# Mutating an antibody Fv against the dynein light chain Tctex-type 1

The surface this antibody covered on Tctex-type 1, a dynein light chain from Rhabditida, was largely polar. It centred on a helix and the loop leading out of it, with a second helix on one side and the end of a strand on the other. All structures and binding effects described here were predicted by computation, and none was measured.

Target sequence: MAENSAHVEIPGAPLNHEVQSISKEALDNIIGNSAYQHLTTNQWSQQAVETITTSLVKLNKPYKYIVTCVIMQTNTGAGLSVSSTCYWDKSTDLSFTVRWENKSVVTIVNVFAVAI

Starting Fv: VH: DVQLQESGPSLVKPSQTLSLTCSVTGDVIGIFIFSWIRKFPGNRLEYMGYVNYEGDTDYNPSLKSRISITRDTSKNQYYLDLNSVTTEDTATYYCANLARGYWGQGTLVTVSA VL: DIVLTQSPATLSVTPGNSVSLSCRASQSVGDSLHWYQQKSHESPRLLIKYASMLASGIPSRFSGSGSGTDFTLSINSVETEDFGMYFCQQSFDSPDTFGGGTKLEIK

Computed backbone of the complex, before any changes:
Amino acid sequence: MAENSAHVEIPGAPLNHEVQSISKEALDNIIGNSAYQHLTTNQWSQQAVETITTSLVKLNKPYKYIVTCVIMQTNTGAGLSVSSTCYWDKSTDLSFTVRWENKSVVTIVNVFAVAI
Amino acid sequence: DVQLQESGPSLVKPSQTLSLTCSVTGDVIGIFIFSWIRKFPGNRLEYMGYVNYEGDTDYNPSLKSRISITRDTSKNQYYLDLNSVTTEDTATYYCANLARGYWGQGTLVTVSA
Amino acid sequence: DIVLTQSPATLSVTPGNSVSLSCRASQSVGDSLHWYQQKSHESPRLLIKYASMLASGIPSRFSGSGSGTDFTLSINSVETEDFGMYFCQQSFDSPDTFGGGTKLEIK
Repeated sequence: MAENSAHVEIPGAPLNHEVQSISKEALDNIIGNSAYQHLTTNQWSQQAVETITTSLVKLNKPYKYIVTCVIMQTNTGAGLSVSSTCYWDKSTDLSFTVRWENKSVVTIVNVFAVAI
Repeated sequence: DVQLQESGPSLVKPSQTLSLTCSVTGDVIGIFIFSWIRKFPGNRLEYMGYVNYEGDTDYNPSLKSRISITRDTSKNQYYLDLNSVTTEDTATYYCANLARGYWGQGTLVTVSA
Repeated sequence: DIVLTQSPATLSVTPGNSVSLSCRASQSVGDSLHWYQQKSHESPRLLIKYASMLASGIPSRFSGSGSGTDFTLSINSVETEDFGMYFCQQSFDSPDTFGGGTKLEIK
């Protein structure tokens, strides 16, 4: 899968480095170096989206946020493809993708920031 | 900001249990994992383990039979118990949140007869 | 355990000059490699998270690069307050491990 990344800066919007830092700190705090566990993975993803959303709101920017989190076990031979699209105001609204991993899991977080 | 502070005895006799407390003050929102790390004479750092917001633990396998990390969320305190200590457990002990880079000041514990 | 090897063990530098410190992992850690500074009788201070993300409050003369197994901490125009020990740490695989450190000292 080819990955395109473009980081657009819009005045008043969250910056890519803020979203990367918030998301990776949350995932590191929630998952850390833990091995994949079927019973706990749902808790990890739920806690991650709640924590990331709370931290984004604390930036005190005039934006609404939609946060998704996908967690996949590594080394299973399975592939993962995640796509999204938006019909919105491209001059004010933007999205961010954060990839985080440890030996056991890969996590993809998408943050959609929609101006108020 | 968050402040972490270790407390406990500075001298423990061999075969006893080393017990330390990490007291946490300040804004703990978004801080879910508290770790214990120790630094031996000679500047070697060793991760010991953590406890998370639900009470789950992860321990360094080298210590797993001797270590217990627990918490009391009503007091914002986190505890390290290391059983059956020897002089090789002499080190400076830190509590930390590694995700945010918050560390306590460290407390030197000497194990000596 | 993932072994982190730091080199050189000691680095002498005149203030104002730039330096690079190396950390090599025994197996890939992705970008889960972090850098700390520790001065005598102080606790470690986080400098860089995830290979290249500058921690809050850290001067921009510090920077990090690398991925996989080879990582570098760079200090542009070293200041007298920068002397001390530097450690790398990986958080990719349990247990977390630290490098043996590089001592940065005045030449």

Numbering runs sequentially along each chain and follows no antibody scheme. Residues labelled heavy-chain or light-chain belong to the antibody, and all others to the target.

In the starting model, the heavy chain gathered around target N29, hydrogen bonding to it through G30, F32, I33 and N97, while heavy-chain R100 formed a salt bridge with E25. Light-chain D31 and K49 paired with K24 and D28, and light-chain CDR-L3 reached N33 and the stretch from E101 to K103. Each design was compared with the parent sequence, meaning the best one found up to that point.

## Light-chain S32T+F92Y

With light-chain S32T+F92Y, the modelled interaction got weaker, and the parent sequence was kept. In CDR-L1, serine had only grazed E101, whereas threonine hydrogen bonded to its backbone. In CDR-L3, tyrosine lay against E101, N102 and K103 as phenylalanine had, keeping the backbone-to-backbone hydrogen bond with K103. Elsewhere, light-chain Y50 lost its hydrogen bond to D28. That loss may have outweighed the new bond, but this design could not separate the two mutations.

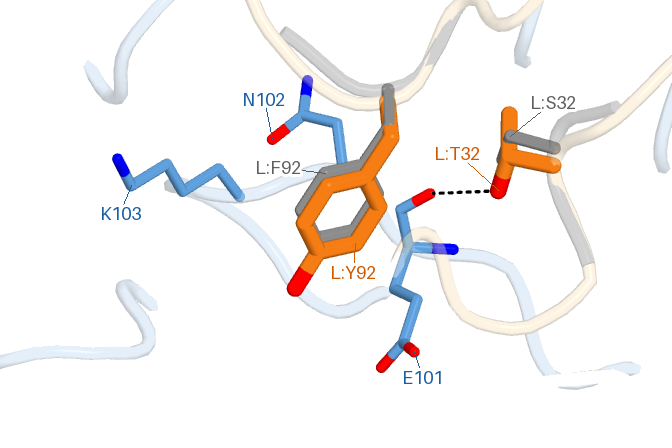
Light-chain S32T+F92Y beside target E101, N102 and K103, with old side chains in gray, new ones in orange and target residues in blue. Throughout, dashed lines are the polar contacts of just the one model drawn; only those that persist from model to model count as bonds in the text.

## Heavy-chain F32G

Heavy-chain F32G left computed binding about level and was not adopted. This CDR-H1 phenylalanine had bridged the two helices, touching N29, I30, Q47 and T51, and its backbone had hydrogen bonded to N29. Glycine kept only a faint contact with N29. Heavy-chain R100 settled against E25, while heavy-chain A99 slipped off N29. The contacts do not readily explain why losing so large a side chain cost so little.

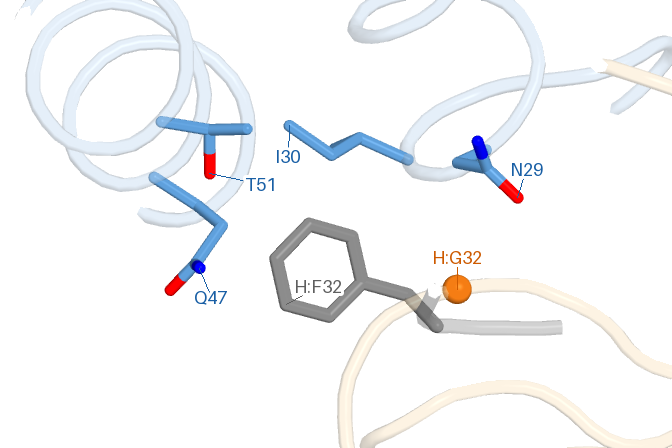
Heavy-chain F32G with target N29, I30, Q47 and T51.

## Light-chain F92I

Light-chain F92I underperformed badly in silico and was dropped. The phenylalanine had spread along E101, N102 and K103, but with isoleucine the complex could not be placed reliably, so no new contacts can be described. A side chain branched close to the backbone may be a poor substitute for a flat ring there.

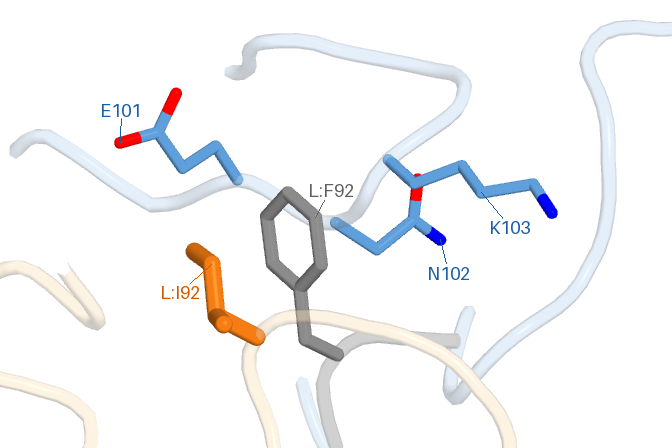
Light-chain F92I with target E101, N102 and K103.

## Light-chain S32A

By the score, light-chain S32A was on a par with the parent sequence, which stayed in place. Serine's slight touch on E101 gave way to an alanine with no consistent target contact, suggesting that the hydroxyl had contributed little.

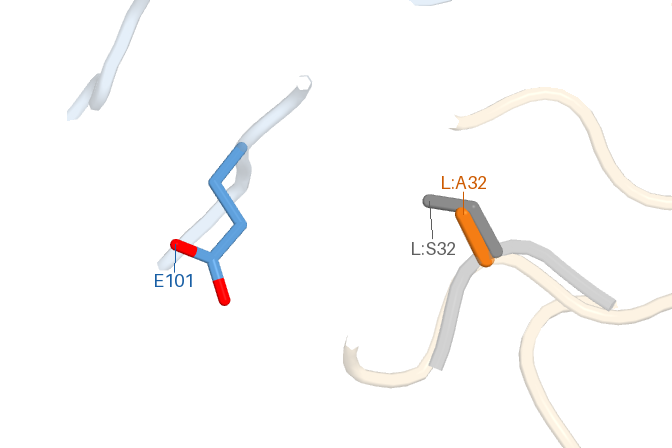
Light-chain S32A near target E101.

## Light-chain F92T

Computed binding fell steeply with light-chain F92T, and the mutation was discarded. As with isoleucine, the prediction gave no dependable arrangement to compare with phenylalanine's contacts along E101 to K103. Threonine is polar and isoleucine is not, but both are β-branched and lack a ring, which pointed to shape as the likely problem.

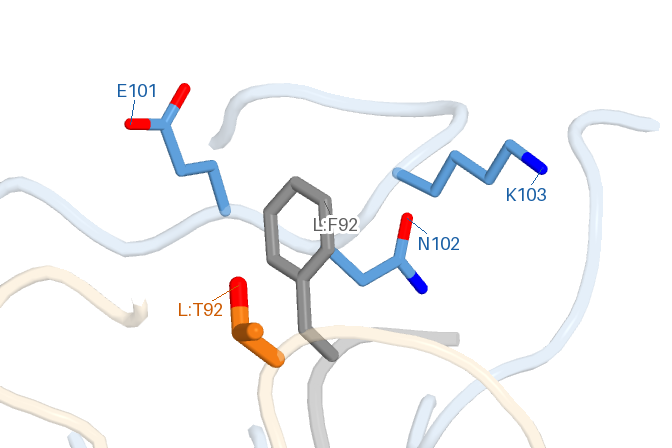
Light-chain F92T with target E101, N102 and K103.

## Heavy-chain E54L

Heavy-chain E54L strengthened the modelled interaction, and this design became the parent sequence. The CDR-H2 glutamate had just brushed Q43 on the second helix. Leucine made similarly light contact, but with T40 and W44 as well as Q43. Heavy-chain R100 also came to rest against E25, and light-chain S94 lost its contact with N33. Plausibly, a nonpolar side chain suited this uncharged patch better than a carboxylate with no positive partner, though contacts so slight make that tentative.

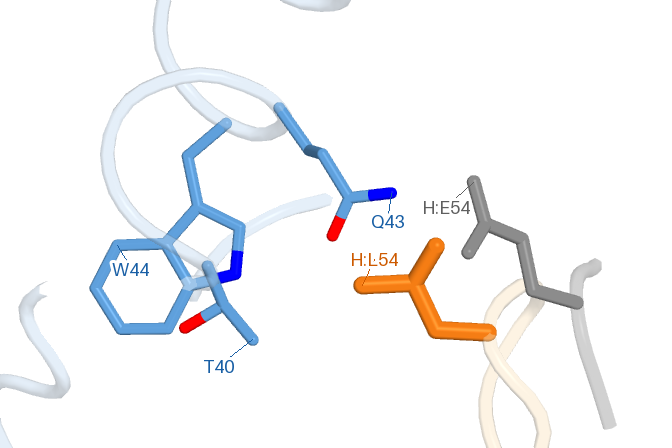
Heavy-chain E54L with target T40, Q43 and W44.

## Heavy-chain Y53F

Computed binding hardly moved with heavy-chain Y53F, so tyrosine was retained. Both rings sat against I30 and Q47 from CDR-H2, and the tyrosine hydroxyl appeared to be dispensable.

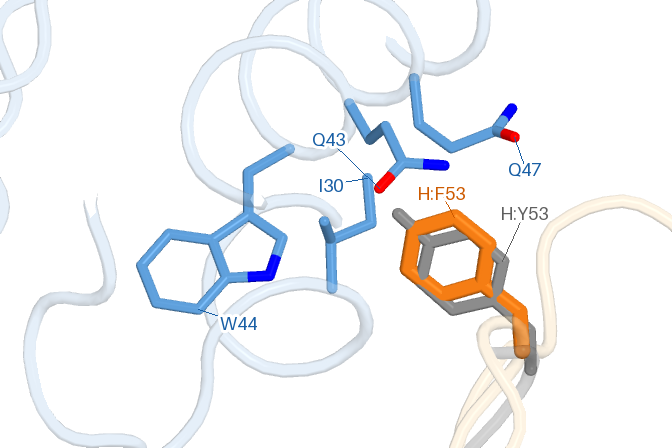
Heavy-chain Y53F with target I30, Q43, W44 and Q47.

## Heavy-chain I33Q + light-chain G30S

Heavy-chain I33Q + light-chain G30S outperformed the parent sequence in silico, and both mutations were carried forward. The CDR-H1 isoleucine had leaned on N29 and bonded to it through its own backbone, whereas glutamine offered a hydrogen bond to the backbone of N29. In CDR-L1, glycine had made no lasting contact, but serine lay against E101 and hydrogen bonded to it. Each mutation put a polar side chain beside an available partner, and either or both could have produced the gain.

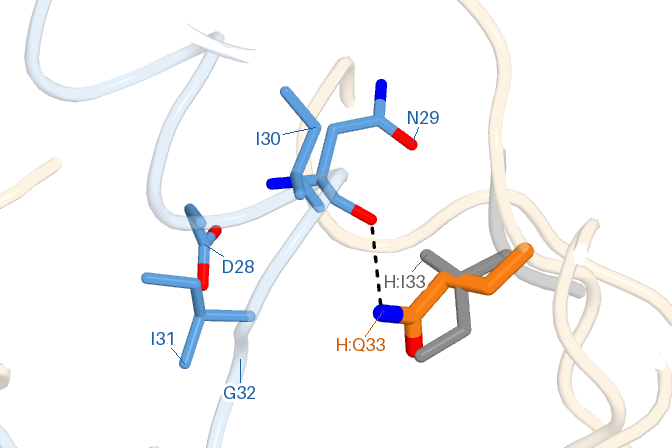
Heavy-chain I33Q with target D28, N29, I30, I31 and G32.

## Light-chain F92Y

On its own, light-chain F92Y made no real difference to the modelled interaction and was not kept. Tyrosine reproduced phenylalanine's contacts with E101, N102 and K103, including the backbone hydrogen bond, so the site seemed to accept either ring. This cast suspicion on light-chain S32T in the earlier pair, although the parent sequence had changed since then.

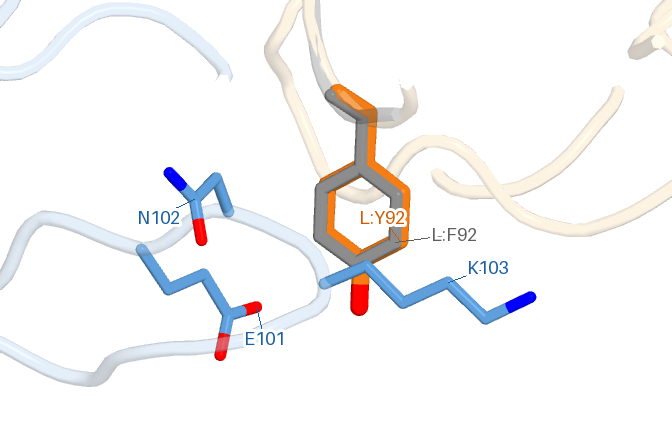
Light-chain F92Y with target E101, N102 and K103.

## Heavy-chain D58Y + light-chain F92L

The combination heavy-chain D58Y + light-chain F92L was far inferior by the score and was set aside. The CDR-H2 aspartate had been in marginal contact with N33, and tyrosine found no stable partner. Leucine kept the backbone bond to K103 and still touched E101 and N102, but no longer lay against K103 as the ring had. Light-chain S30 lost its close fit with E101, and heavy-chain Q33 switched to bonding N29 through its own backbone. The drop agreed with the other losses of the ring at light-chain position 92, but heavy-chain D58Y may have shared the blame.

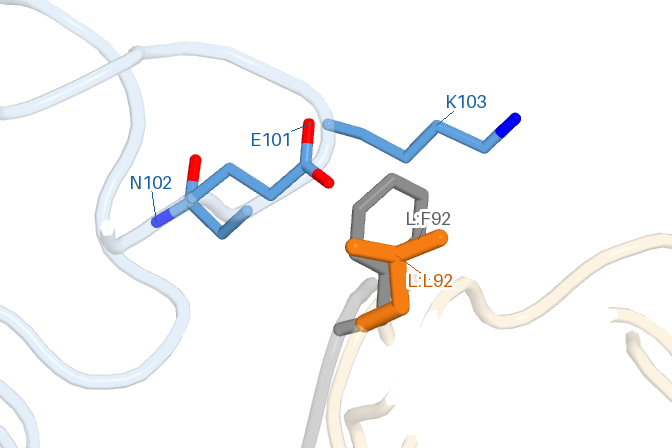
Light-chain F92L with target E101, N102 and K103.

## Heavy-chain F32G + light-chain F92Y

Computed binding went down with heavy-chain F32G + light-chain F92Y, leaving the parent sequence unchanged. Glycine preserved the backbone hydrogen bond to N29 but gave up the ring's contacts with N29, I30, Q47 and T51. Tyrosine again matched phenylalanine along E101 to K103, and heavy-chain Q33 gained a bond from its backbone to N29. Each mutation had been roughly neutral alone, though heavy-chain F32G was tested in an earlier parent sequence. Small costs may have added up, or the heavy-chain ring may have mattered more in this background.

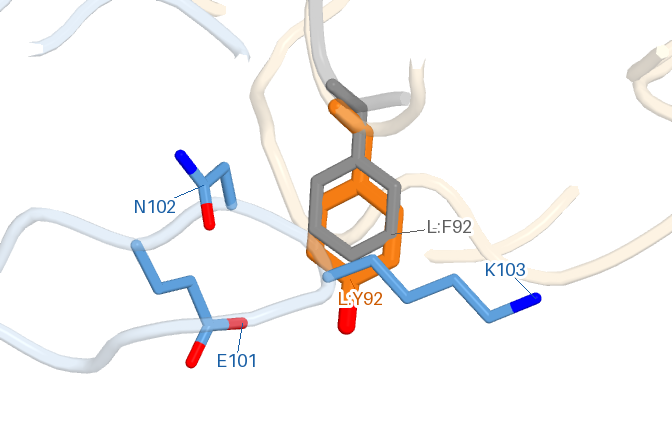
Light-chain F92Y, from the design also carrying heavy-chain F32G, with target E101, N102 and K103.

## Light-chain F92K

The modelled interaction became much weaker with light-chain F92K, which went no further. Lysine formed a salt bridge with E101, but the ring's contacts along E101 to K103 and the backbone bond to K103 disappeared. Light-chain S30 let go of E101, and light-chain Y50 no longer rested on D28. New hydrogen bonds from heavy-chain Q33 to D28 and N29, and from heavy-chain Y50 to N33, did not compensate. An exposed charge pair was apparently a poor exchange for the aromatic fit.

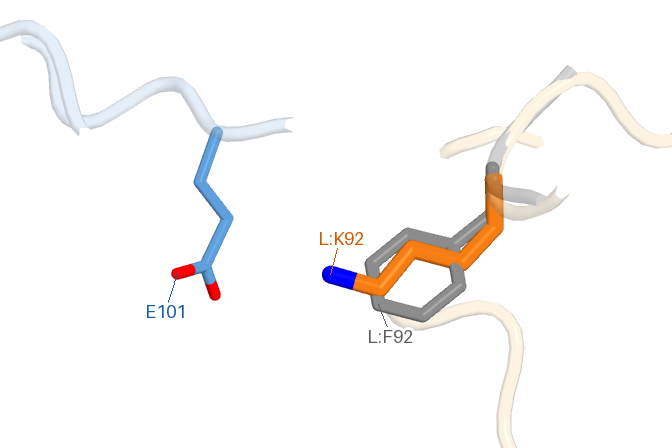
Light-chain F92K with target E101, the old binder laid onto the new pose.

## Heavy-chain A99W

Heavy-chain A99W sent computed binding sharply down, and alanine was kept. The small CDR-H3 side chain had tucked against D28 and N29 at the centre of the site. Tryptophan lost those contacts and lay against E25 instead, while heavy-chain D58 gained a hydrogen bond to N33. Most likely the indole was too large for the space the methyl group had occupied.

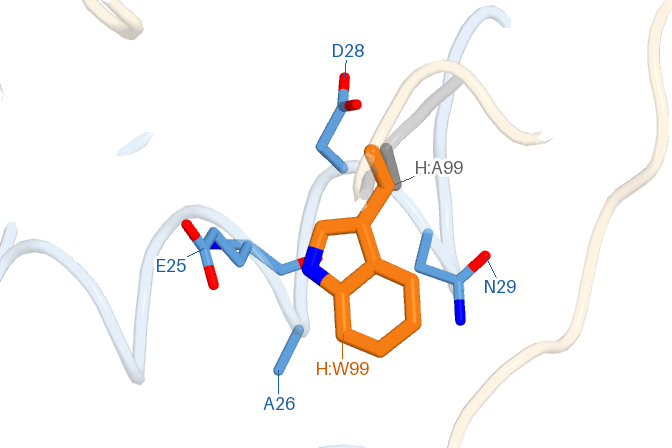
Heavy-chain A99W with target E25, A26, D28 and N29.

## Light-chain M53F

In silico, light-chain M53F roughly matched the parent sequence and did not replace it. The CDR-L2 methionine had run along Q20, S21 and K24, whereas phenylalanine touched H17 and Q20, nearer the start of the helix. One set of peripheral contacts seemed to have been traded for another of similar worth.

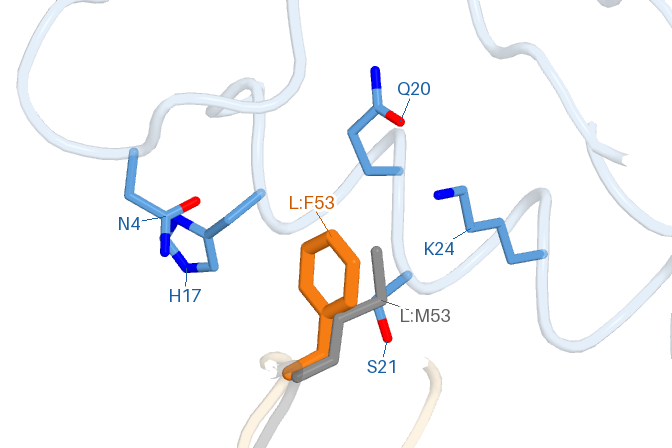
Light-chain M53F with target N4, H17, Q20, S21 and K24.

## Heavy-chain I31L

The modelled interaction was essentially unchanged by heavy-chain I31L, so isoleucine stayed. Both CDR-H1 side chains merely skimmed N29. Heavy-chain Q33 again switched from bonding the backbone of N29 to bonding that residue through its own backbone, with no evident consequence.

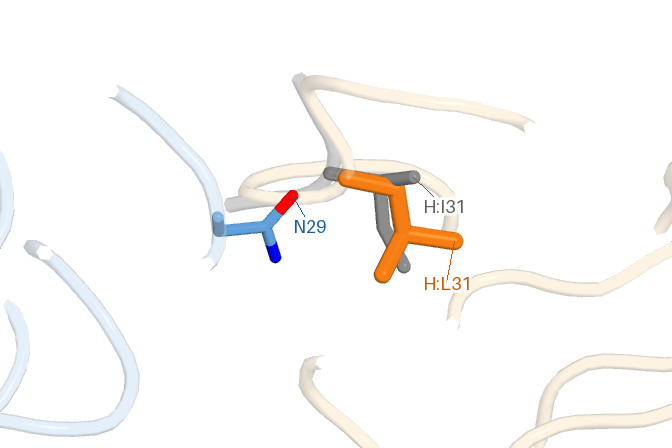
Heavy-chain I31L near target N29.

## Light-chain S91R

Light-chain S91R was superior by the score and became the parent sequence. The CDR-L3 serine had sat at the edge of contact with D28, G32 and N33, while arginine reached D28 and formed a salt bridge. Light-chain K49, in the framework, gave up its own bridge to D28 and hydrogen bonded to S21. Light-chain Y50 lost its hydrogen bond to W100 and gained one to the backbone of K24. D28 had therefore changed partners, and the gain may have come from a better placed positive charge together with the rearrangement around it.

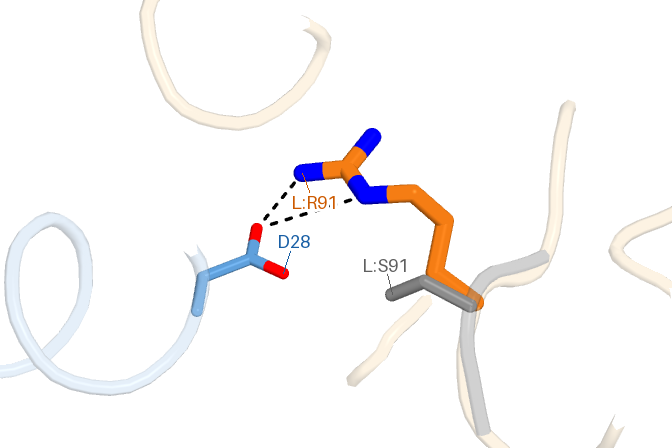
Light-chain S91R with target D28.

## The best design and what the target favors

The best design carried heavy-chain I33Q+E54L and light-chain G30S+S91R. Its computed binding was far above that of the starting Fv, and its interface was predicted with confidence.

Final Fv: VH: DVQLQESGPSLVKPSQTLSLTCSVTGDVIGIFQFSWIRKFPGNRLEYMGYVNYLGDTDYNPSLKSRISITRDTSKNQYYLDLNSVTTEDTATYYCANLARGYWGQGTLVTVSA VL: DIVLTQSPATLSVTPGNSVSLSCRASQSVSDSLHWYQQKSHESPRLLIKYASMLASGIPSRFSGSGSGTDFTLSINSVETEDFGMYFCQQRFDSPDTFGGGTKLEIK

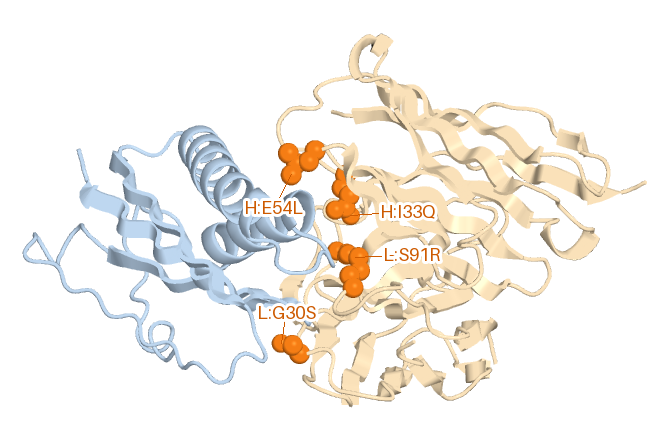
The whole final complex, with the target in pale blue, the antibody in pale orange and the side chains that differ from the start as orange spheres.

The predictions favored a binder that met the central helix with matching charges and hydrogen bonds. Light-chain D31 paired with K24, heavy-chain R100 with E25 and light-chain R91 with D28, while light-chain Y50 lay across K24, D28 and W100. N29 was held by heavy-chain N97 and the CDR-H1 backbone, and the N33 and S34 loop by heavy-chain Y50 and D58 and light-chain D96. Most of these contacts were never tested by mutation.

The clearest predicted preference was for an aromatic ring, phenylalanine or tyrosine, at light-chain position 92, lying along E101 to K103 with a backbone bond to K103. A small side chain suited heavy-chain position 99, and leucine was favored over glutamate at heavy-chain position 54. Heavy-chain Q33 and light-chain S30 were favored as a pair, although only the serine kept a steady contact in the final model. Heavy-chain positions 31 and 53 and light-chain position 53 tolerated the replacements tried.

The predictions argued against β-branched or charged replacements for light-chain F92, and against bulk at heavy-chain A99. They also gave reason for caution in combining individually neutral mutations, and in trusting a new hydrogen bond or salt bridge that came at the expense of existing contacts.